# Edits to a nanobody designed against Arabidopsis PI4KG6

The target was phosphatidylinositol 4-kinase gamma 6 (PI4KG6) from Arabidopsis thaliana, possibly a single domain of it: GVEPIPVNGGLGGAYYFRDEKGQSVAIVKPTDEEPFAPNNPKGFVGKALGQPGLKPSVRVGETGFREVAAYLLDYDHFANVPPTALVKITHSVFNVNDGMDGNKSREKKKLVSSKIASFQKFVPHDFDASDHGTSSFPVASVHRIGILDIRILNTDRHGGNLLVKKLDDGGVGRFGQVELIPIDHGLCLPETLEDPYFEWIHWPQASIPFSEEELDYIQSLDPVKDCEMLRRELPMIREACLRVLVLCTVFLKEAAVFGLCLAEIGEMMTREFRAGEEEPSELEMLCIEAKRLTTEQDVLSP

The starting binder was a 122-residue nanobody: EVQLVESGGGLVQPGGSLTLSCAASGFTVSEDYLAWYRQAPGKKRELVAGIYSGGSTVYMDSVKGRFTISRDNAKNSVYLQMNSLRAEDTAVYYCAAGYSWTSLYYYGMDVWGQGTLVTVSS

Nothing was made or assayed, and all structures and outcomes are computed predictions. Residues are numbered sequentially along each chain, not by an antibody scheme.

The site consisted mostly of target loops, with some helix and strand residues. In the starting binder's CDR3 loop, Trp101 lay against target Thr31, Glu62, Phe65, Leu86, Ile116 and Met236 and hydrogen-bonded to the Gly61 backbone. Binder Tyr106 hydrogen-bonded to the target backbone from Ser114 to Ile116. Tyr33 of CDR1 and Tyr52 and Ser56 of CDR2 met the target stretch from Arg231 to Arg238. Each step was made on, and compared with, the best design so far, called the reference.

1. Changing framework methionine 60 to alanine was predicted to be neutral. Met60 had no stable contact with the target, which may explain why shortening it mattered little, although the variant could not be placed reliably. The starting design remained the reference.

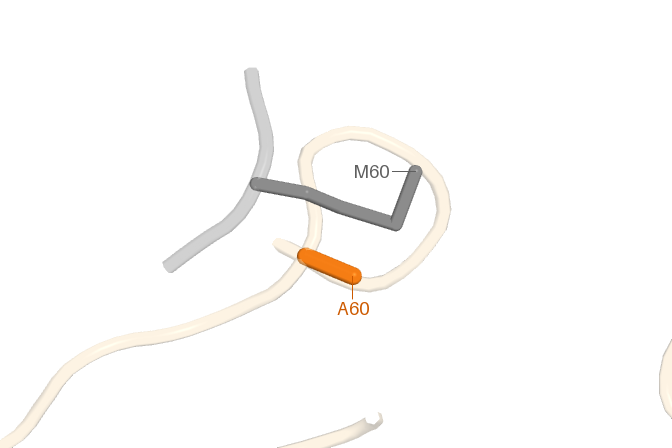
Methionine 60 to alanine, with the old side chain gray and the new one orange; target residues, blue in other close-ups, are too distant to appear. Dashes in these pictures mark polar contacts in a single prediction; the description keeps to bonds found in a majority of the models.

2. Methionine 60 to alanine, combined with tyrosine 107 to glutamate and methionine 109 to phenylalanine in CDR3, was expected to reduce affinity and was not kept. Tyr107 had hydrogen-bonded to target Asp32 and rested against it and Leu49. Losing that ring and bringing a carboxylate near an aspartate could be costly, but the variant's position was too uncertain to confirm this.

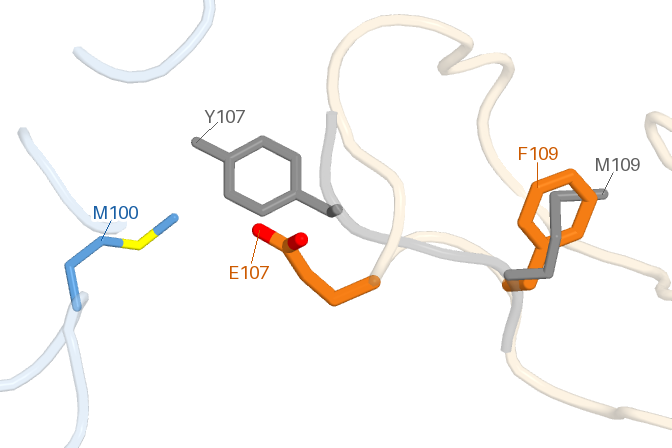
Tyrosine 107 to glutamate and methionine 109 to phenylalanine with target Met100, the old binder overlaid on the new pose.

3. In CDR1, glutamate 31 to aspartate and aspartate 32 to asparagine were predicted to be probably deleterious, and the reference stood. Binder Glu31 had only grazed target Arg238, and its neighbour Asp32 had no lasting contact. No dependable binding geometry emerged, so the contacts did not explain the result.

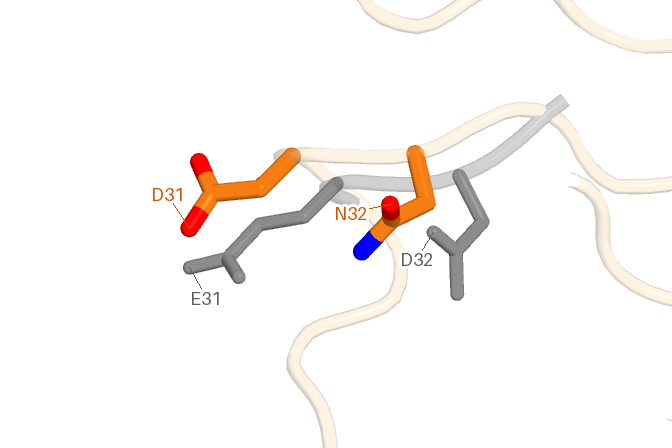
Glutamate 31 to aspartate and aspartate 32 to asparagine, with no target residue close enough to draw.

4. Methionine 60 to alanine, tyrosine 107 to glutamate, methionine 109 to phenylalanine and valine 111 to tyrosine were together expected to enhance affinity, and this design became the reference. None of the new residues contacted the target steadily. The Tyr107 contacts disappeared, and binder Tyr106 no longer leaned on target Ser114, but binder Asp32 gained salt bridges to target Arg59 and Arg238. Only Tyr111, in CDR3, distinguished this design from step 2, so it made the difference in this background, perhaps by altering how the loop sat.

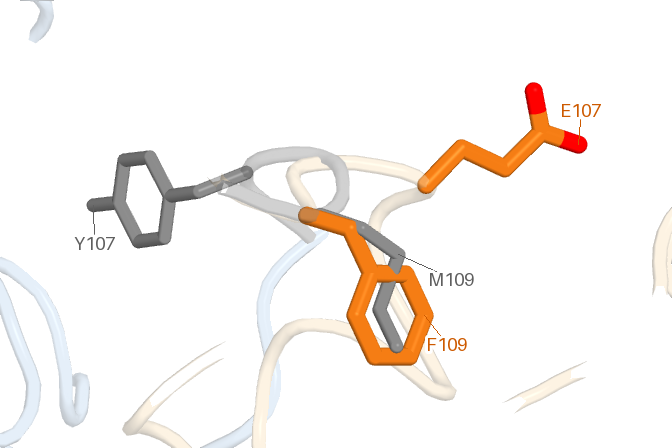
Tyrosine 107 to glutamate and methionine 109 to phenylalanine, the old binder overlaid on the new pose, with no target residue in range.

5. Serine 100 to methionine with tryptophan 101 to tyrosine, both in CDR3, was predicted to be severely damaging and was discarded. Ser100 had sat against target Leu49, and Trp101 against the largely nonpolar patch around target Phe65, Leu86, Ile116 and Met236. The variant had no reliable placement. A tyrosine ring may cover that patch less fully than an indole, and methionine may crowd the loop.

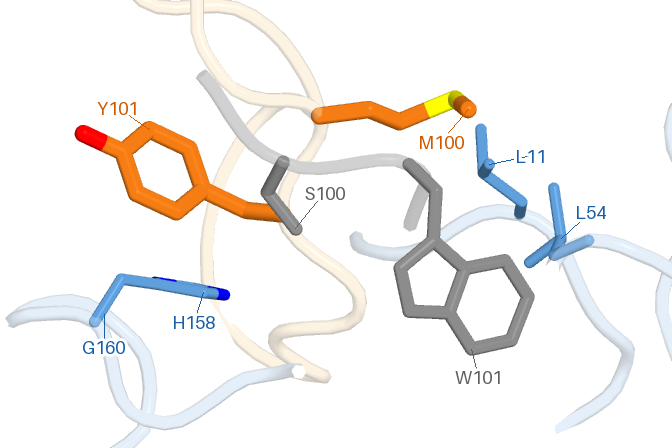
Serine 100 to methionine and tryptophan 101 to tyrosine with target Leu11, Leu54, His158 and Gly160, the old binder overlaid on the new pose.

6. Changing both serine 100 and tryptophan 101 to phenylalanine was expected to reduce affinity sharply, leaving the reference unchanged. The new contacts were uncertain. Phenylalanine is aromatic but smaller than tryptophan, and its side chain cannot donate a hydrogen bond to target Gly61. The added bulk at position 100 could equally have been responsible.

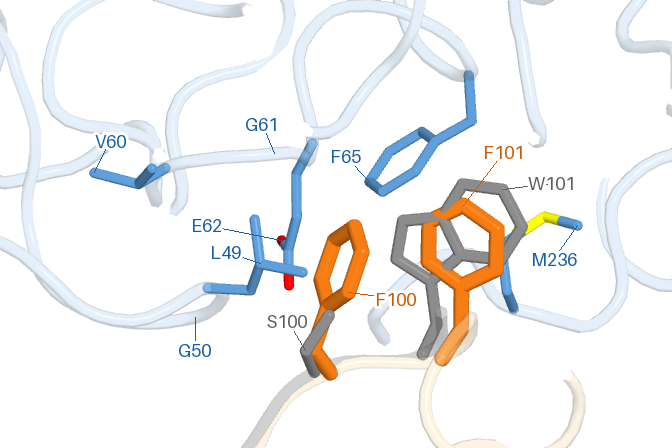
Serine 100 and tryptophan 101 to phenylalanine, with target residues including Leu49, Gly61, Phe65 and Met236.

7. Glutamate 31 to aspartate in CDR1 and leucine 104 to phenylalanine in CDR3 were predicted to be beneficial, and both were carried forward. Position 31 kept the backbone hydrogen bond to target Arg238 that it made in the reference, and position 104 had no stable contact before or after. Binder Tyr106, however, gained a hydrogen bond to target Thr31 and contact with Leu49. The benefit may have been indirect and could not be assigned to either edit.

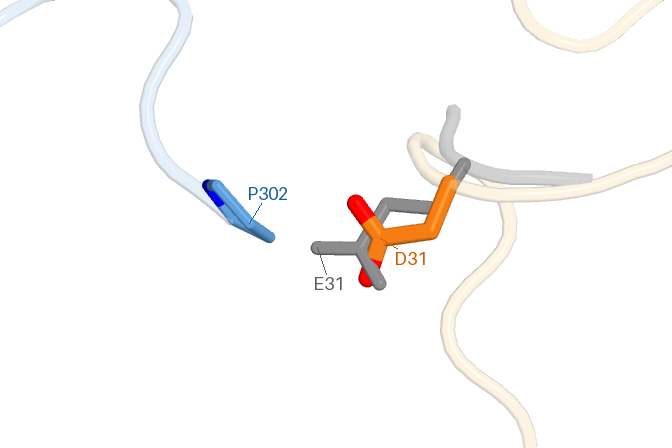
Glutamate 31 to aspartate, with target Pro302.

8. On its own, tryptophan 101 to leucine was predicted to be highly deleterious and was rejected. The reference's nonpolar contacts and hydrogen bond to target Gly61 gave way to an ill-defined complex. Hydrophobicity alone therefore seemed insufficient here: the patch probably favored the indole's broad, flat surface, its hydrogen-bond donor, or both.

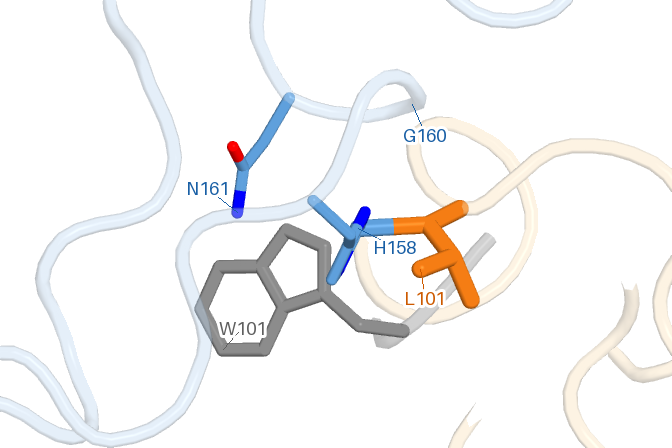
Tryptophan 101 to leucine with target His158, Gly160 and Asn161, the old binder overlaid on the new pose.

9. Serine 56 to tyrosine in CDR2 and threonine 102 to isoleucine in CDR3 were expected to reduce affinity, and neither was retained. Tyr56 lay against target Pro235 as serine had. Ile102 pressed on target Thr31 and Leu49, which threonine had only brushed, while binder Trp101 lost contact with Thr31 and Phe65 and its hydrogen bond to Gly61. The larger neighbour may have displaced the tryptophan, although the edits were not tried separately.

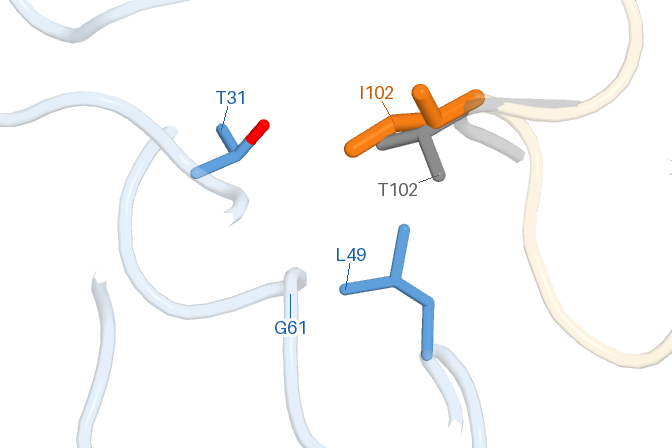
Threonine 102 to isoleucine, with target Thr31, Leu49 and Gly61.

10. Pairing aspartate 32 to asparagine with serine 56 to glutamate was predicted to be very damaging, so the reference was kept. The edits removed the charge behind the salt bridges to target Arg59 and Arg238 and put a charge where serine had met the nonpolar target Pro235. Either might have contributed, and the modelled complex was too uncertain to distinguish them.

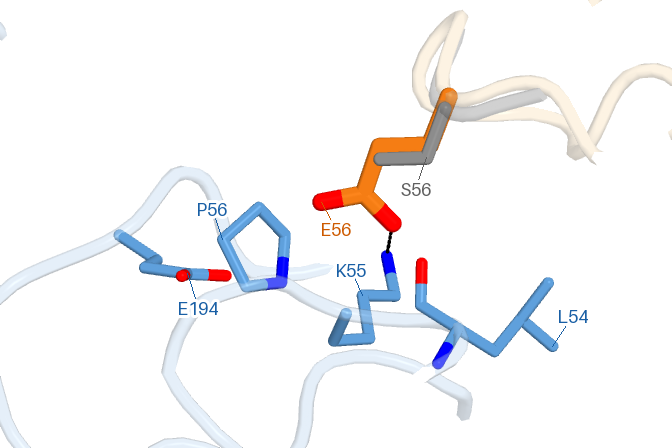
Serine 56 to glutamate with target Leu54, Lys55, Pro56 and Glu194, the old binder overlaid on the new pose.

11. Pairing aspartate 32 to asparagine with glycine 108 to serine in CDR3 was predicted to be advantageous and gave a new reference. Asn32 made only glancing contact with target Arg59 and Arg238 in place of the salt bridges, and position 108 had no steady partner in either form. The contacts did not account for the gain. The salt bridges were evidently dispensable here, which cast suspicion on Glu56 in step 10.

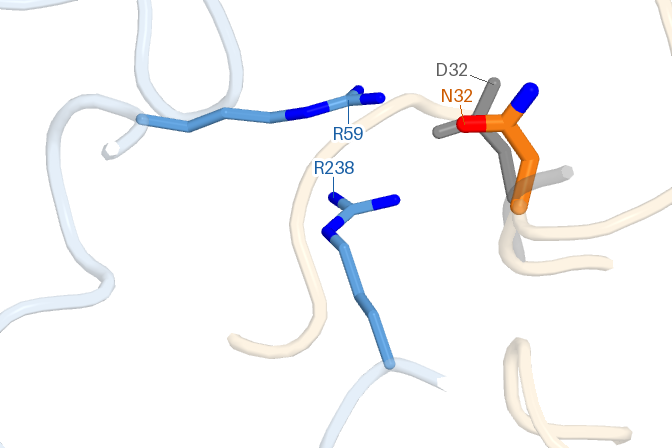
Aspartate 32 to asparagine, with target Arg59 and Arg238.

12. Valine 58 to isoleucine in CDR2 and the reversal of serine 108 to glycine were predicted to be tolerated, with no clear gain, and were not adopted. Neither position engaged the target steadily before or after, though binder Trp101 lost contact with target Glu62. Ser108 thus appeared inessential, unless Ile58 compensated for its removal.

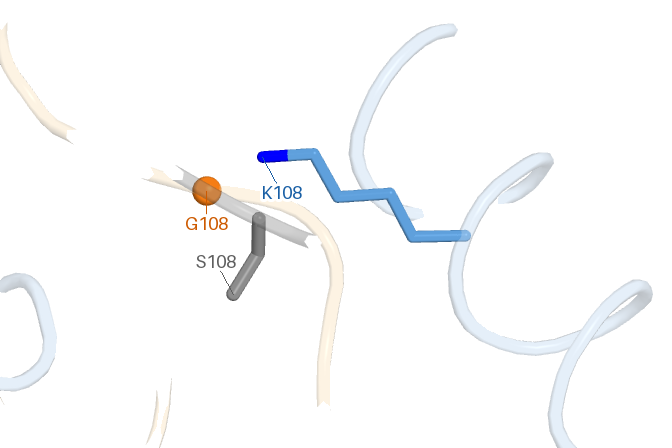
Serine 108 to glycine, with target Lys108.

13. Serine 53 to tryptophan in CDR2 with tryptophan 101 to serine was expected to reduce affinity greatly and was dropped. Ser53 had lightly touched target Met236, Ile237 and Arg238, and the variant could not be positioned with confidence. Serine at 101 presumably left the nonpolar patch uncovered, and a tryptophan in another loop did not make up for it.

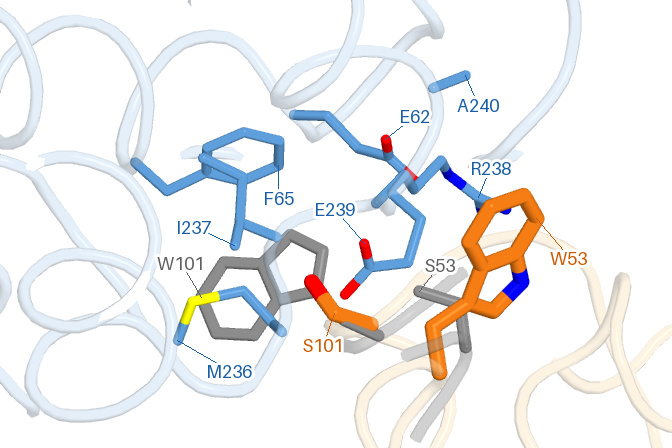
Serine 53 to tryptophan and tryptophan 101 to serine, with target Glu62, Phe65 and Met236 through Ala240.

14. Serine 100 to leucine alone was predicted to be strongly deleterious, and the reference stood. Ser100 had contacted target Leu49, which might seem to invite a nonpolar partner, yet no trustworthy complex resulted. Together with methionine and phenylalanine in steps 5 and 6, this suggested that the position had little room or needed serine to shape the loop. Those earlier losses therefore could not be blamed solely on position 101.

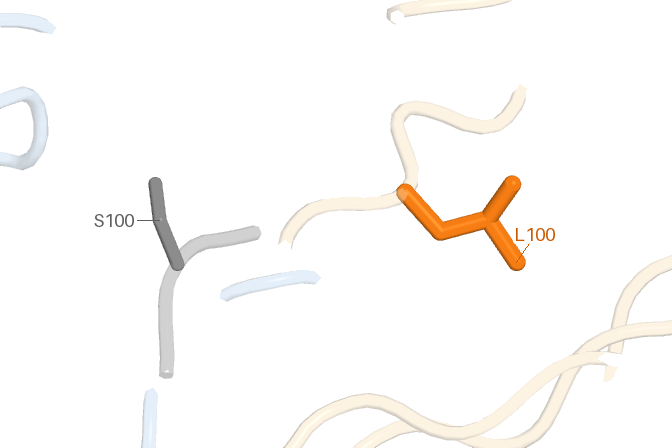
Serine 100 to leucine, the old binder overlaid on the new pose, with no target residue near enough to show.

The best design overall came from step 11: EVQLVESGGGLVQPGGSLTLSCAASGFTVSDNYLAWYRQAPGKKRELVAGIYSGGSTVYADSVKGRFTISRDNAKNSVYLQMNSLRAEDTAVYYCAAGYSWTSFYYESFDYWGQGTLVTVSS

It carried Asp31, Asn32, Ala60, Phe104, Glu107, Ser108, Phe109 and Tyr111, accumulated in steps 4, 7 and 11. Together these edits were expected to enhance affinity greatly over the start, and the interface was predicted with moderate confidence.

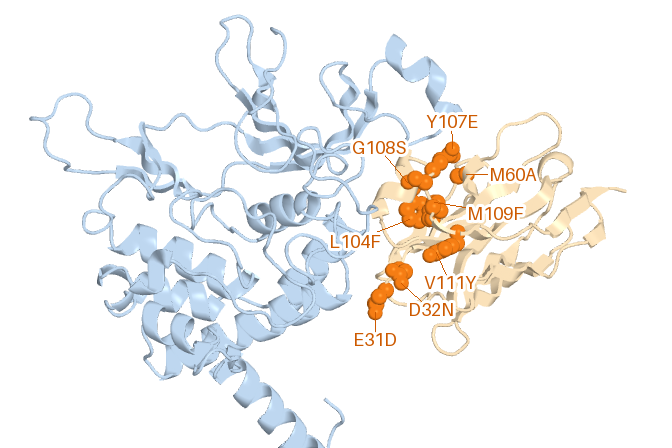
The final complex, with the target pale blue, the binder pale orange and side chains that differ from the start as orange spheres.

Against this target, the predictions favored a binder with tryptophan at 101, covering the patch around target Phe65, Leu86, Ile116 and Met236 and hydrogen-bonding to Gly61, flanked by the small Ser100 and Thr102. Binder tyrosines supplied much of the remaining interface: Tyr33 and Tyr52 along target Pro235, Met236 and Arg238, Tyr99 at Gly50, and Tyr105 and Tyr106 at Ile116. Binder Ser56 met target Pro235, and the backbones of binder residues 31 and 99 held target Arg238, with no charge required at binder position 32. The predicted gains came from edits at the edge of the interface or outside it. The predictions argued against replacing Trp101 or enlarging Ser100 and, on the weaker evidence of paired edits, against a bulkier residue at 102 or a large or acidic one at 56.